Q: How does an antibody grip a mostly helical surface where hydrophobic side chains sit among charged ones? That is the problem posed by this site on transcription-repair coupling factor from Cytophagales.

Target, possibly a single domain: MANLKKGFVHTVFFWLKDKTNEADHKALHAGLLELSKIDLIQTAYVGLPADTNRAVIDSSYQFSITFVFDTPEQQAAYQTDPDHLAFVEKCSHLWEKVVVYDAES

Starting antibody Fv: VH: EVQLVQSGAEVKKPGESLKISCKGSGYDFDNLFIGWVRQMPGKGLEWMGLIWDAIDTIEYSPSFQGQVTISADKSITTAYLQWSSLKASDTAMYYCARLPYGTKLYYASWGQGTLVTVSS VL: DIVMTQTPLSSPVTLGQPASISCRSSQSLLTALGTTYLSWLQQRPGQPPRLLIYEASNRASGVPDRFSGSGAGTDFTLKISRVEAEDVGVYYCMQTFQLPYTFGGGTKVEIK

Co-folded model of the target and the binder:
Amino acid sequence: MANLKKGFVHTVFFWLKDKTNEADHKALHAGLLELSKIDLIQTAYVGLPADTNRAVIDSSYQFSITFVFDTPEQQAAYQTDPDHLAFVEKCSHLWEKVVVYDAES
Amino acid sequence: EVQLVQSGAEVKKPGESLKISCKGSGYDFDNLFIGWVRQMPGKGLEWMGLIWDAIDTIEYSPSFQGQVTISADKSITTAYLQWSSLKASDTAMYYCARLPYGTKLYYASWGQGTLVTVSS
Amino acid sequence: DIVMTQTPLSSPVTLGQPASISCRSSQSLLTALGTTYLSWLQQRPGQPPRLLIYEASNRASGVPDRFSGSGAGTDFTLKISRVEAEDVGVYYCMQTFQLPYTFGGGTKVEIK
């Protein structure tokens, strides 16, 4: 039985401008893996759409991240972390769309 | 090569408004990322704030929050610094500078400066 | 706010001799990704600042190799191996680790 945890959960989905460009795919993936190392993040997941198929599943994105923080203040500090800002500068030209879901308990 | 060209020197009286500009060229204008720096006569450098227009972010140093307004016009690749009511203590040189350098956040490209003189 | 403390305030140097400038930050400028957000700027008389050193030890493009940076954590040093007349000016360390960004107080290098 899983433990119910409290925290701030920051989830982002990324759609690439050119879904067929393997260099862009690798660049964004590498950028997200580096981003996940920021020490404000307590738990990090970086992934691709899973091989699941039901009507309610949106698998149109190319990457997802889920970063868990202990507090909203830590997530706010993450937004201005110099490595997060550098990631956005380096990689933001790669995507056409991002969708962010922030949840707290 | 990135170049930042600032508006010319200003001589003003206390209480007047002022808006100075910093125009970028040779710059990727999907991402206008500009900081403002004050240097009072004979003094060091003070970071005032920044604008990152591509993500709608404006951040101020606490010392300057509410004292100035930072803005941008992306269509002409220009950042602005403005006062609604100048004080004599606003007399200084004002620089704009751009991030990043390489892939990390360092100020490498600097404008030539705008001298603002506020006196009665 | 991160306090950046420079010493000395003034460094008069005989032409051709070395100069050394110290900067101390009130907290580490090293991120978990291994980037040190410390830079050195030069301001010649009547000119805007110029980037000399980024990431504590890397020379910016066009910067002569007589300039070198070193340090880790909270203690950083800028060295000029052989001071030339064109090196006269004020040198600042700057942190971009955390908002608000902050400068050291400056060190004036002058020829005596």
């Amino acid at each position: 039985m899983a433990n119910l945890k409290k925290g701030f959960v920051h989830t982002v989905f990324f759609w690439l401008k050119d879904k067929t460009n393997e260099a862009d795919h690798k660049a964004l993936h590498a950028g997200l893996l580096e981003l996940s190392k920021i020490d404000l993040i307590q738990t990090a997941y970086v992934g691709l759409p899973a091989d699941t198929n039901r009507a309610v599943i949106d698998s149109s994105y190319q990457f997802s991240i889920t970063f868990v923080f202990d507090t909203p203040e830590q997530q706010a500090a993450y937004q201005t972390d110099p490595d997060h800002l550098a990631f956005v500068e380096k990689c933001s030209h790669l995507w056409e769309k991002v969708v962010v879901y922030d949840a707290e308990s | 090569e990135v170049q930042l060209v600032q508006s010319g020197a200003e001589v003003k009286k206390p209480g007047e408004s002022l808006k100075i500009s910093c125009k970028g060229s040779g710059y990727d204008f999907d991402n206008l990322f500009i900081g403002w720096v004050r240097q009072m006569p004979g003094k060091g450098l003070e970071w005032m704030g920044l604008i990152w227009d591509a993500i709608d972010t404006i951040e101020y140093s606490p010392s300057f929050q509410g004292q100035v307004t930072i803005s941008a016009d992306k269509s002409i690749t220009t950042a602005y610094l403005q006062w609604s009511s100048l004080k004599a203590s606003d007399t200084a040189m004002y620089y704009c500078a751009r991030l990043p350098y390489g892939t990390k956040l360092y100020y490498a490209s600097w404008g030539q400066g705008t001298l603002v003189t506020v006196s009665s | 706010d991160i306090v950046m403390t420079q010493t000395p305030l003034s460094s008069p140097v005989t032409l051709g001799q070395p100069a050394s400038i110290s900067c101390r930050s009130s907290q580490s400028l090293l991120t978990a990704l291994g980037t040190t957000y410390l830079s050195w700027l030069q301001q010649r008389p009547g000119q805007p600042p110029r980037l000399l050193i980024y990431e504590a030890s890397n020379r910016a493009s066009g910067v002569p190799d007589r300039f070198s940076g070193s340090g880790a954590g909270t203690d950083f040093t800028l060295k000029i191996s052989r001071v030339e007349a064109e090196d006269v000016g004020v040198y600042y360390c700057m942190q971009t680790f955390q908002l608000p960004y902050t400068f050291g107080g400056g060190t004036k290098v002058e020829i005596k």

A: All structures here, and the effects of every swap, are computed rather than measured. Numbering runs sequentially along each chain. Binder residues are marked heavy or light; the rest are the target's. Each round starts from the best design so far, the reference.

Q: Do heavy R98S and light L33R increase binding, decrease it or leave it unchanged?

A: They decrease predicted binding. Light L33, in CDR-L1, rests against target E34, K37, I38 and D83, while heavy R98, in CDR-H3, only grazes E89. The variant cannot be placed reliably, and neither swap can be blamed alone.

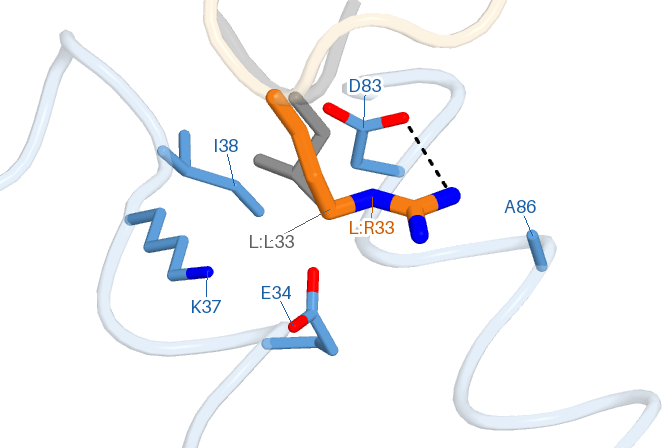
Light L33R near target E34, K37, I38 and D83, with the old side chain gray, the new orange and target residues blue. Here and below, any dashes link polar atoms that lie close in one sampled model; some don't hold up in repeat predictions, and the text doesn't count them.

Q: Would I regret ordering heavy W52F?

A: No, predicted binding improves greatly, and this becomes the reference. Either ring at this CDR-H2 position meets target L85, V88 and E89, and heavy F33 now reaches L85 too. The smaller ring may let its neighbours settle closer to this hydrophobic patch.

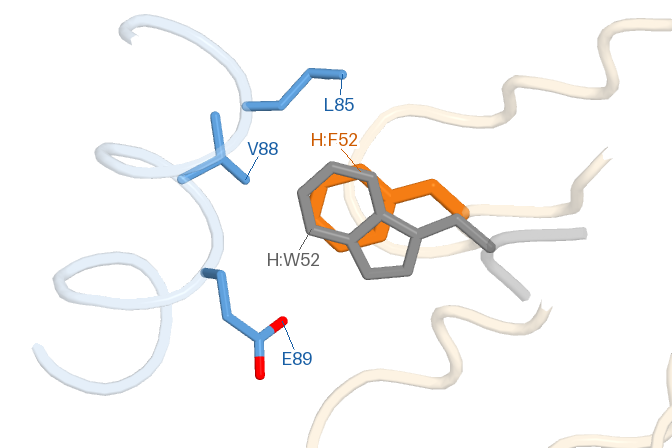
Heavy W52F beside target L85, V88 and E89.

Q: Any binding benefit from light L33F with light F97Y?

A: None; they are a large predicted liability. Light F97, in CDR-L3, only brushes target P82. A rigid ring may fit poorly where light L33 lies against K37 and I38, but no dependable structure shows this.

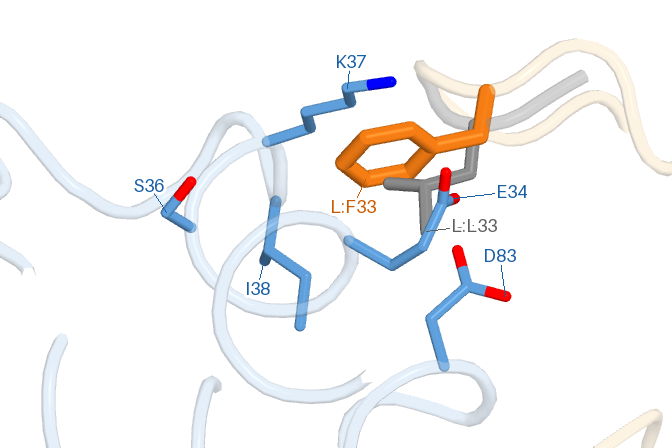
Light L33F, overlaid on the earlier pose, near target E34, K37, I38 and D83.

Q: Are heavy P100H and heavy L105Y predicted to strengthen or weaken binding?

A: Neither; it stays about the same, and the reference stands. In CDR-H3, histidine only skims target E89, which proline pressed against, and tyrosine gives up leucine's hold on P82, L85 and A86. Heavy Y101 takes over that surface, which may compensate.

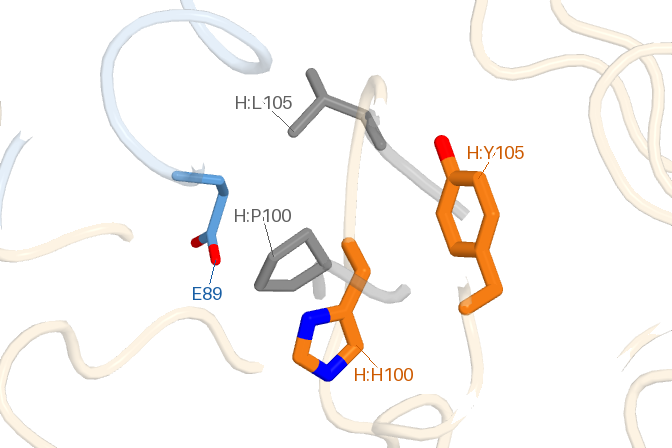
Heavy L105Y and P100H with target E89, the old binder overlaid on the new pose.

Q: Is the version with light T31Y and light T35N a better binder than the reference?

A: No, it is predicted to be far poorer. In CDR-L1, light T31 hydrogen-bonds to target D83, which light T35 hardly reaches. The new arrangement is uncertain, but tyrosine probably cannot put its hydroxyl where the short threonine does.

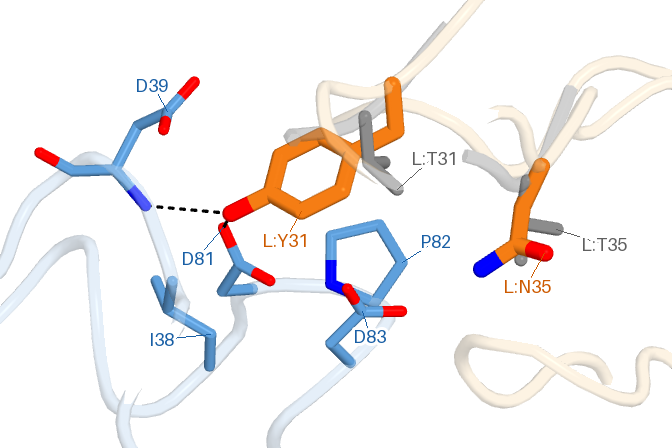
Light T31Y and T35N near target D39, P82 and D83.

Q: How would you classify the effect of heavy A54I with light T35K?

A: Predicted binding decreases. Heavy A54, in CDR-H2, just brushes target V88, whereas isoleucine leans on V88 and S92. Light position 35 stays marginal to D83. Elsewhere heavy E59 gains T80 and heavy P100 loses E89, so the added contact may come with an unhelpful shift.

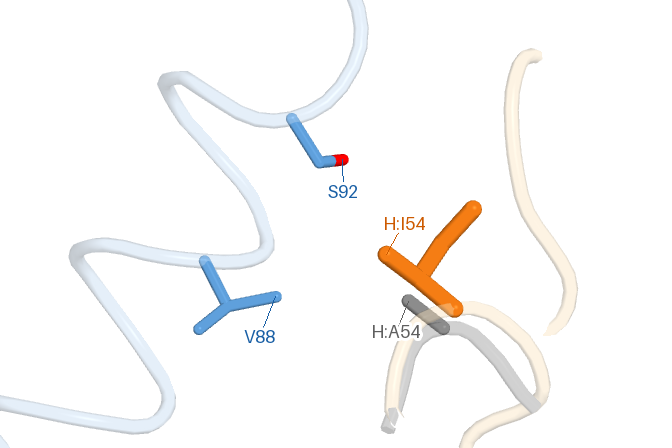
Heavy A54I beside target V88 and S92.

Q: Would I regret ordering heavy P100R with light Y37K?

A: Probably; predicted binding gets much worse, with no trustworthy placement. Heavy P100 sits against target E89, while light Y37, in CDR-L1, covers P82 and hydrogen-bonds to D83. Positive charges look attractive near those acids, but flexible chains may not replace the rings' fit.

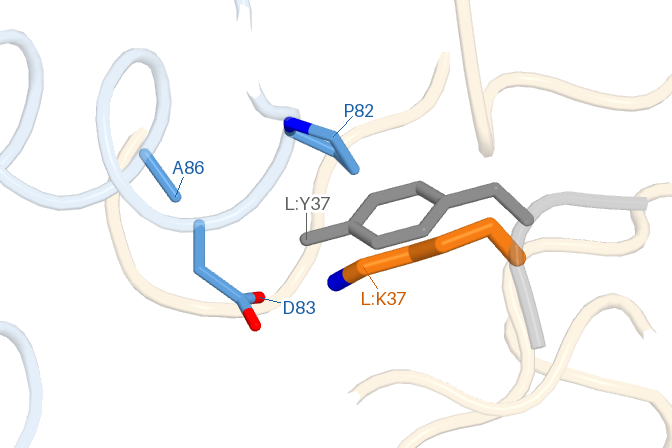
Light Y37K near target P82, D83 and A86.

Q: Any benefit from light L33Y alone?

A: None; the predicted loss is large. Leucine's fit against target E34, K37, I38 and D83 gives way to an unresolved binding mode. This lone swap suggests that a bulky ring suits the spot poorly.

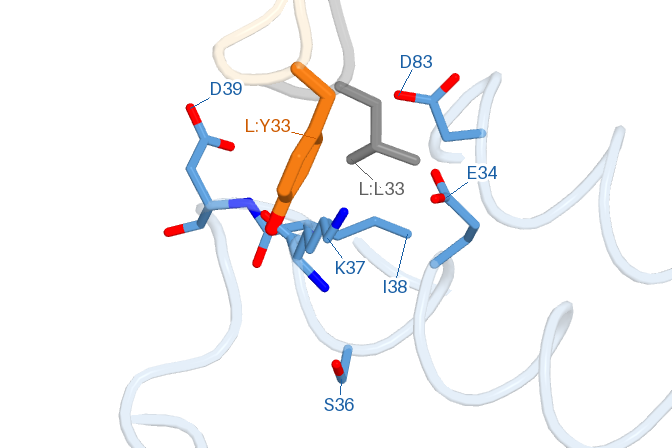
Light L33Y, overlaid on the earlier pose, near target E34, K37, I38 and D83.

Q: Should heavy A54K strengthen or weaken binding?

A: It is predicted to weaken it. Lysine reaches target V88 and S92, where alanine only grazed V88, and heavy Y101 gains hydrogen bonds to E89 and H93. Yet heavy P100 loses E89, as in the isoleucine variant. A larger side chain here may nudge the heavy chain out of position.

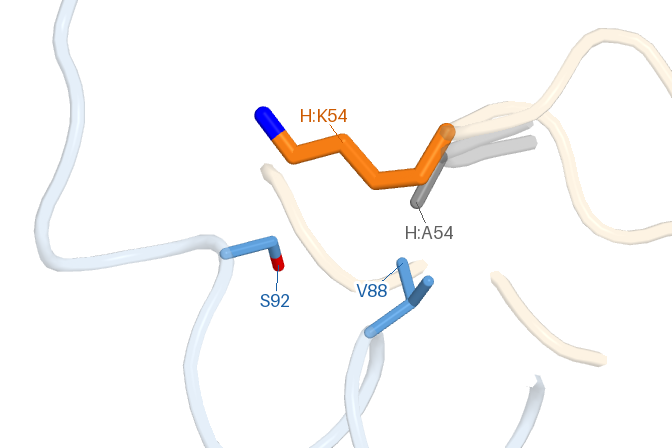
Heavy A54K beside target V88 and S92.

Q: Does heavy F33Y make a better binder than the reference?

A: No, a poorer one is predicted. This CDR-H1 phenylalanine touches target L85, while tyrosine finds no lasting contact. Heavy I55 picks up L85, but CDR-H3 loses contacts with E89 and A86. The added hydroxyl may be unwelcome beside a hydrophobic patch.

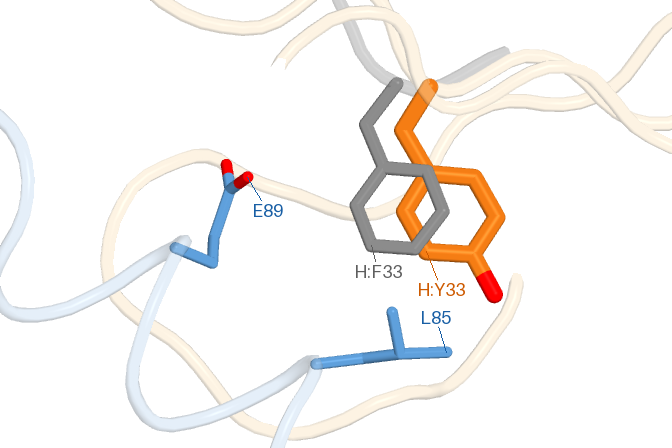
Heavy F33Y near target L85 and E89.

Q: With heavy N31Q and light L33K, is binding increased, decreased or unchanged?

A: Sharply decreased, in the prediction. Heavy N31, in CDR-H1, hydrogen-bonds to target S92, and light L33 offers a nonpolar surface to I38 and its neighbours. Lengthening one or charging the other could hurt; without a credible structure, the cause stays open.

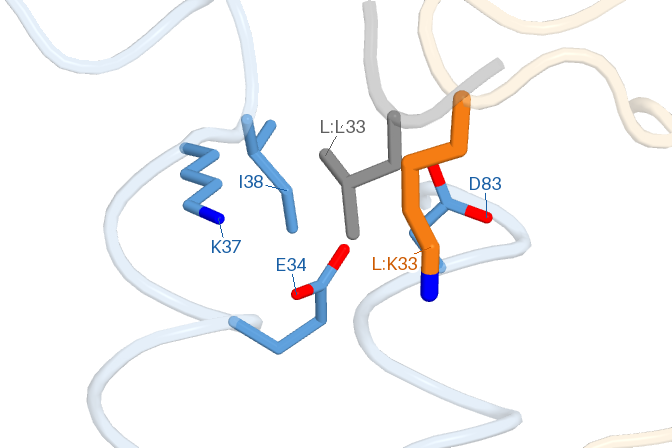
Light L33K near target E34, K37, I38 and D83.

Q: Is light Y37M an order I'd regret?

A: Probably; modelled binding is far worse. Methionine still meets target P82 but loses tyrosine's hydrogen bond to D83, and contacts with D39, A86 and E89 drop away elsewhere. That hydroxyl plausibly helps anchor the interface.

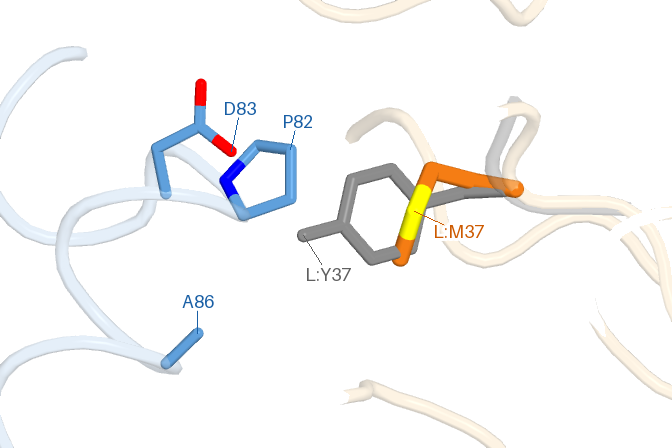
Light Y37M beside target P82, D83 and A86.

Q: Any gain from light L33M?

A: None; it is a predicted liability. Methionine keeps target E34 and D83 but lets go of K37 and I38. Hydrophobicity alone seems insufficient without leucine's branched shape.

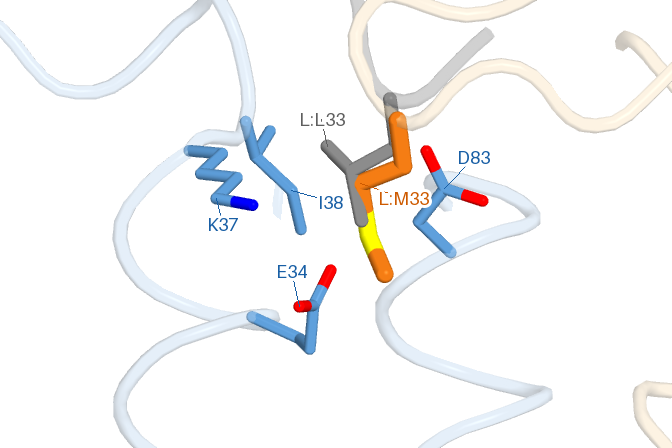
Light L33M beside target E34, K37, I38 and D83.

Q: Does light L33W strengthen or weaken binding?

A: It is predicted to weaken it greatly. No convincing bound arrangement emerges, and tryptophan is probably too large for leucine's place against target K37 and I38.

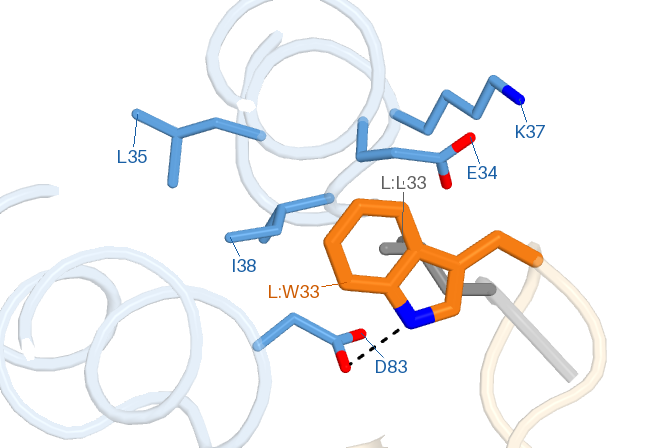
Light L33W near target E34, K37, I38 and D83.

Q: Could you check whether heavy T103G with light A32S beats the reference?

A: Yes, it is the better predicted binder and becomes the reference. In CDR-L1, serine keeps alanine's contact with target D39 and adds a hydrogen bond to its backbone. In CDR-H3, glycine gives up threonine's contact with K90 and merely skims A86. Heavy D30 also gains H93. The new bond may help, but neither swap is tested alone.

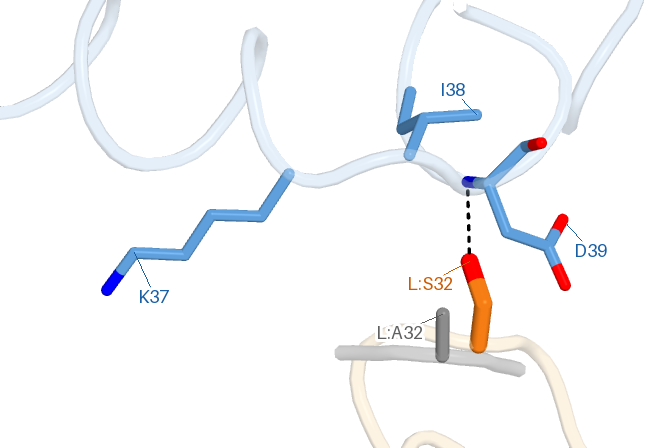
Light A32S beside target K37, I38 and D39.

Q: How do you classify light L33Y with light Y101H?

A: Predicted binding is greatly decreased. Tyrosine at light 33 keeps target E34 and K37 but loses I38 and D83. In CDR-L3, histidine loses light Y101's faint contact with L85. Light L33Y's earlier showing suggests it could account for much of the drop.

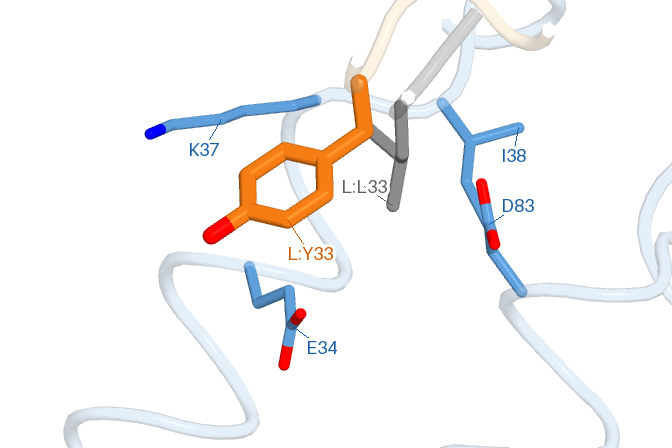
Light L33Y beside target E34, K37, I38 and D83.

Q: Would I regret light L33R with light Y101L?

A: Probably; expected binding is much worse. The swaps replace the leucine lying against target I38 and a tyrosine at the edge of L85. The variant's placement is too uncertain for contacts to explain the result.

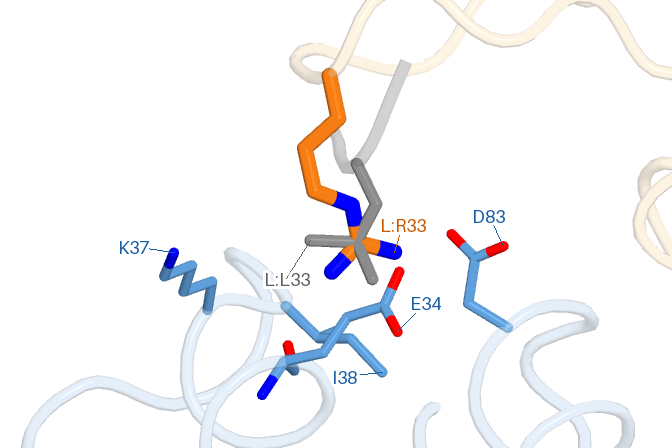
Light L33R, overlaid on the earlier pose, near target E34, K37, I38 and D83.

Q: Any benefit from light T31S with light T96Y?

A: Yes, a predicted benefit, and both are kept. Serine retains the hydrogen bond to target D83 without threonine's packing, while light position 96, in CDR-L3, only grazes P82 before and after. Heavy Y101 gains P82, L85 and E89 as heavy F33, F52 and I55 shed contacts. That rearrangement may explain the gain, but neither swap can claim it alone.

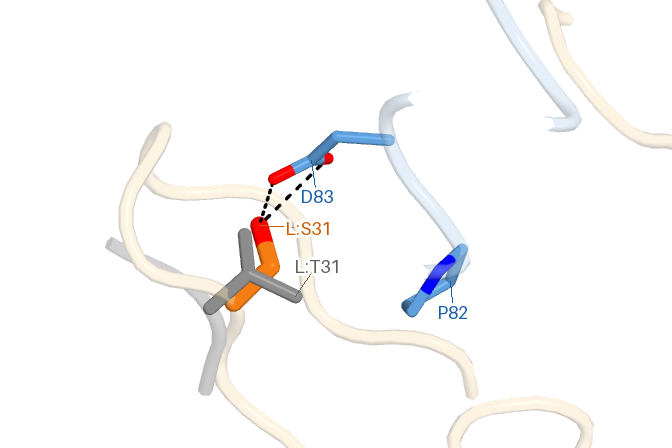
Light T31S beside target P82 and D83.

Q: Which design comes out best overall?

A: The one carrying heavy W52F and T103G with light T31S, A32S and T96Y. It is predicted to bind far better than the start, with a confidently modelled interface.

Its sequence: VH: EVQLVQSGAEVKKPGESLKISCKGSGYDFDNLFIGWVRQMPGKGLEWMGLIFDAIDTIEYSPSFQGQVTISADKSITTAYLQWSSLKASDTAMYYCARLPYGGKLYYASWGQGTLVTVSS VL: DIVMTQTPLSSPVTLGQPASISCRSSQSLLSSLGTTYLSWLQQRPGQPPRLLIYEASNRASGVPDRFSGSGAGTDFTLKISRVEAEDVGVYYCMQYFQLPYTFGGGTKVEIK

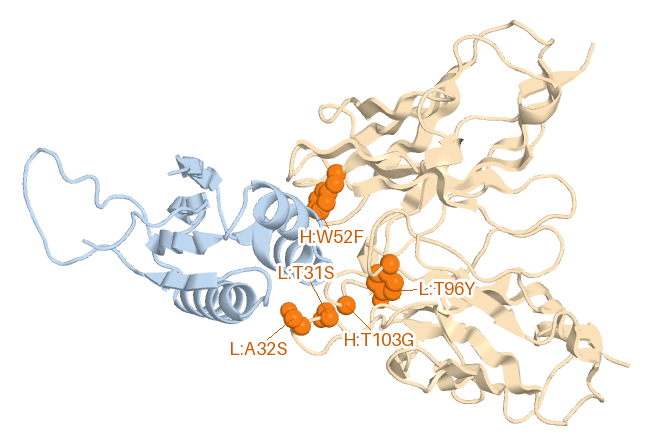
The final complex, target pale blue and binder pale orange, with side chains that differ from the start as orange spheres.

Q: So what does this target want from a binder?

A: On the light chain, the predictions favor leucine at 33 against target E34, K37, I38 and D83. Around it they favor hydroxyl groups: a small one at light 31 and tyrosine at light 37 for D83, and serine at light 32 for the D39 backbone, though both serines arrive with partner swaps.

On the heavy chain, they favor phenylalanine at 52 over target L85 and V88, with heavy Y101 spanning P82 to E89. Polar contacts complete the modelled interface: heavy R98 and D30 form salt bridges with target E89 and K17 respectively, and heavy N31 hydrogen-bonds to S92.

They disfavor aromatic, positively charged or unbranched replacements for light L33, losing light Y37, enlarging heavy A54 and adding a hydroxyl to heavy F33. Close fit and well-placed hydrogen bonds appear to matter more here than added bulk or charge.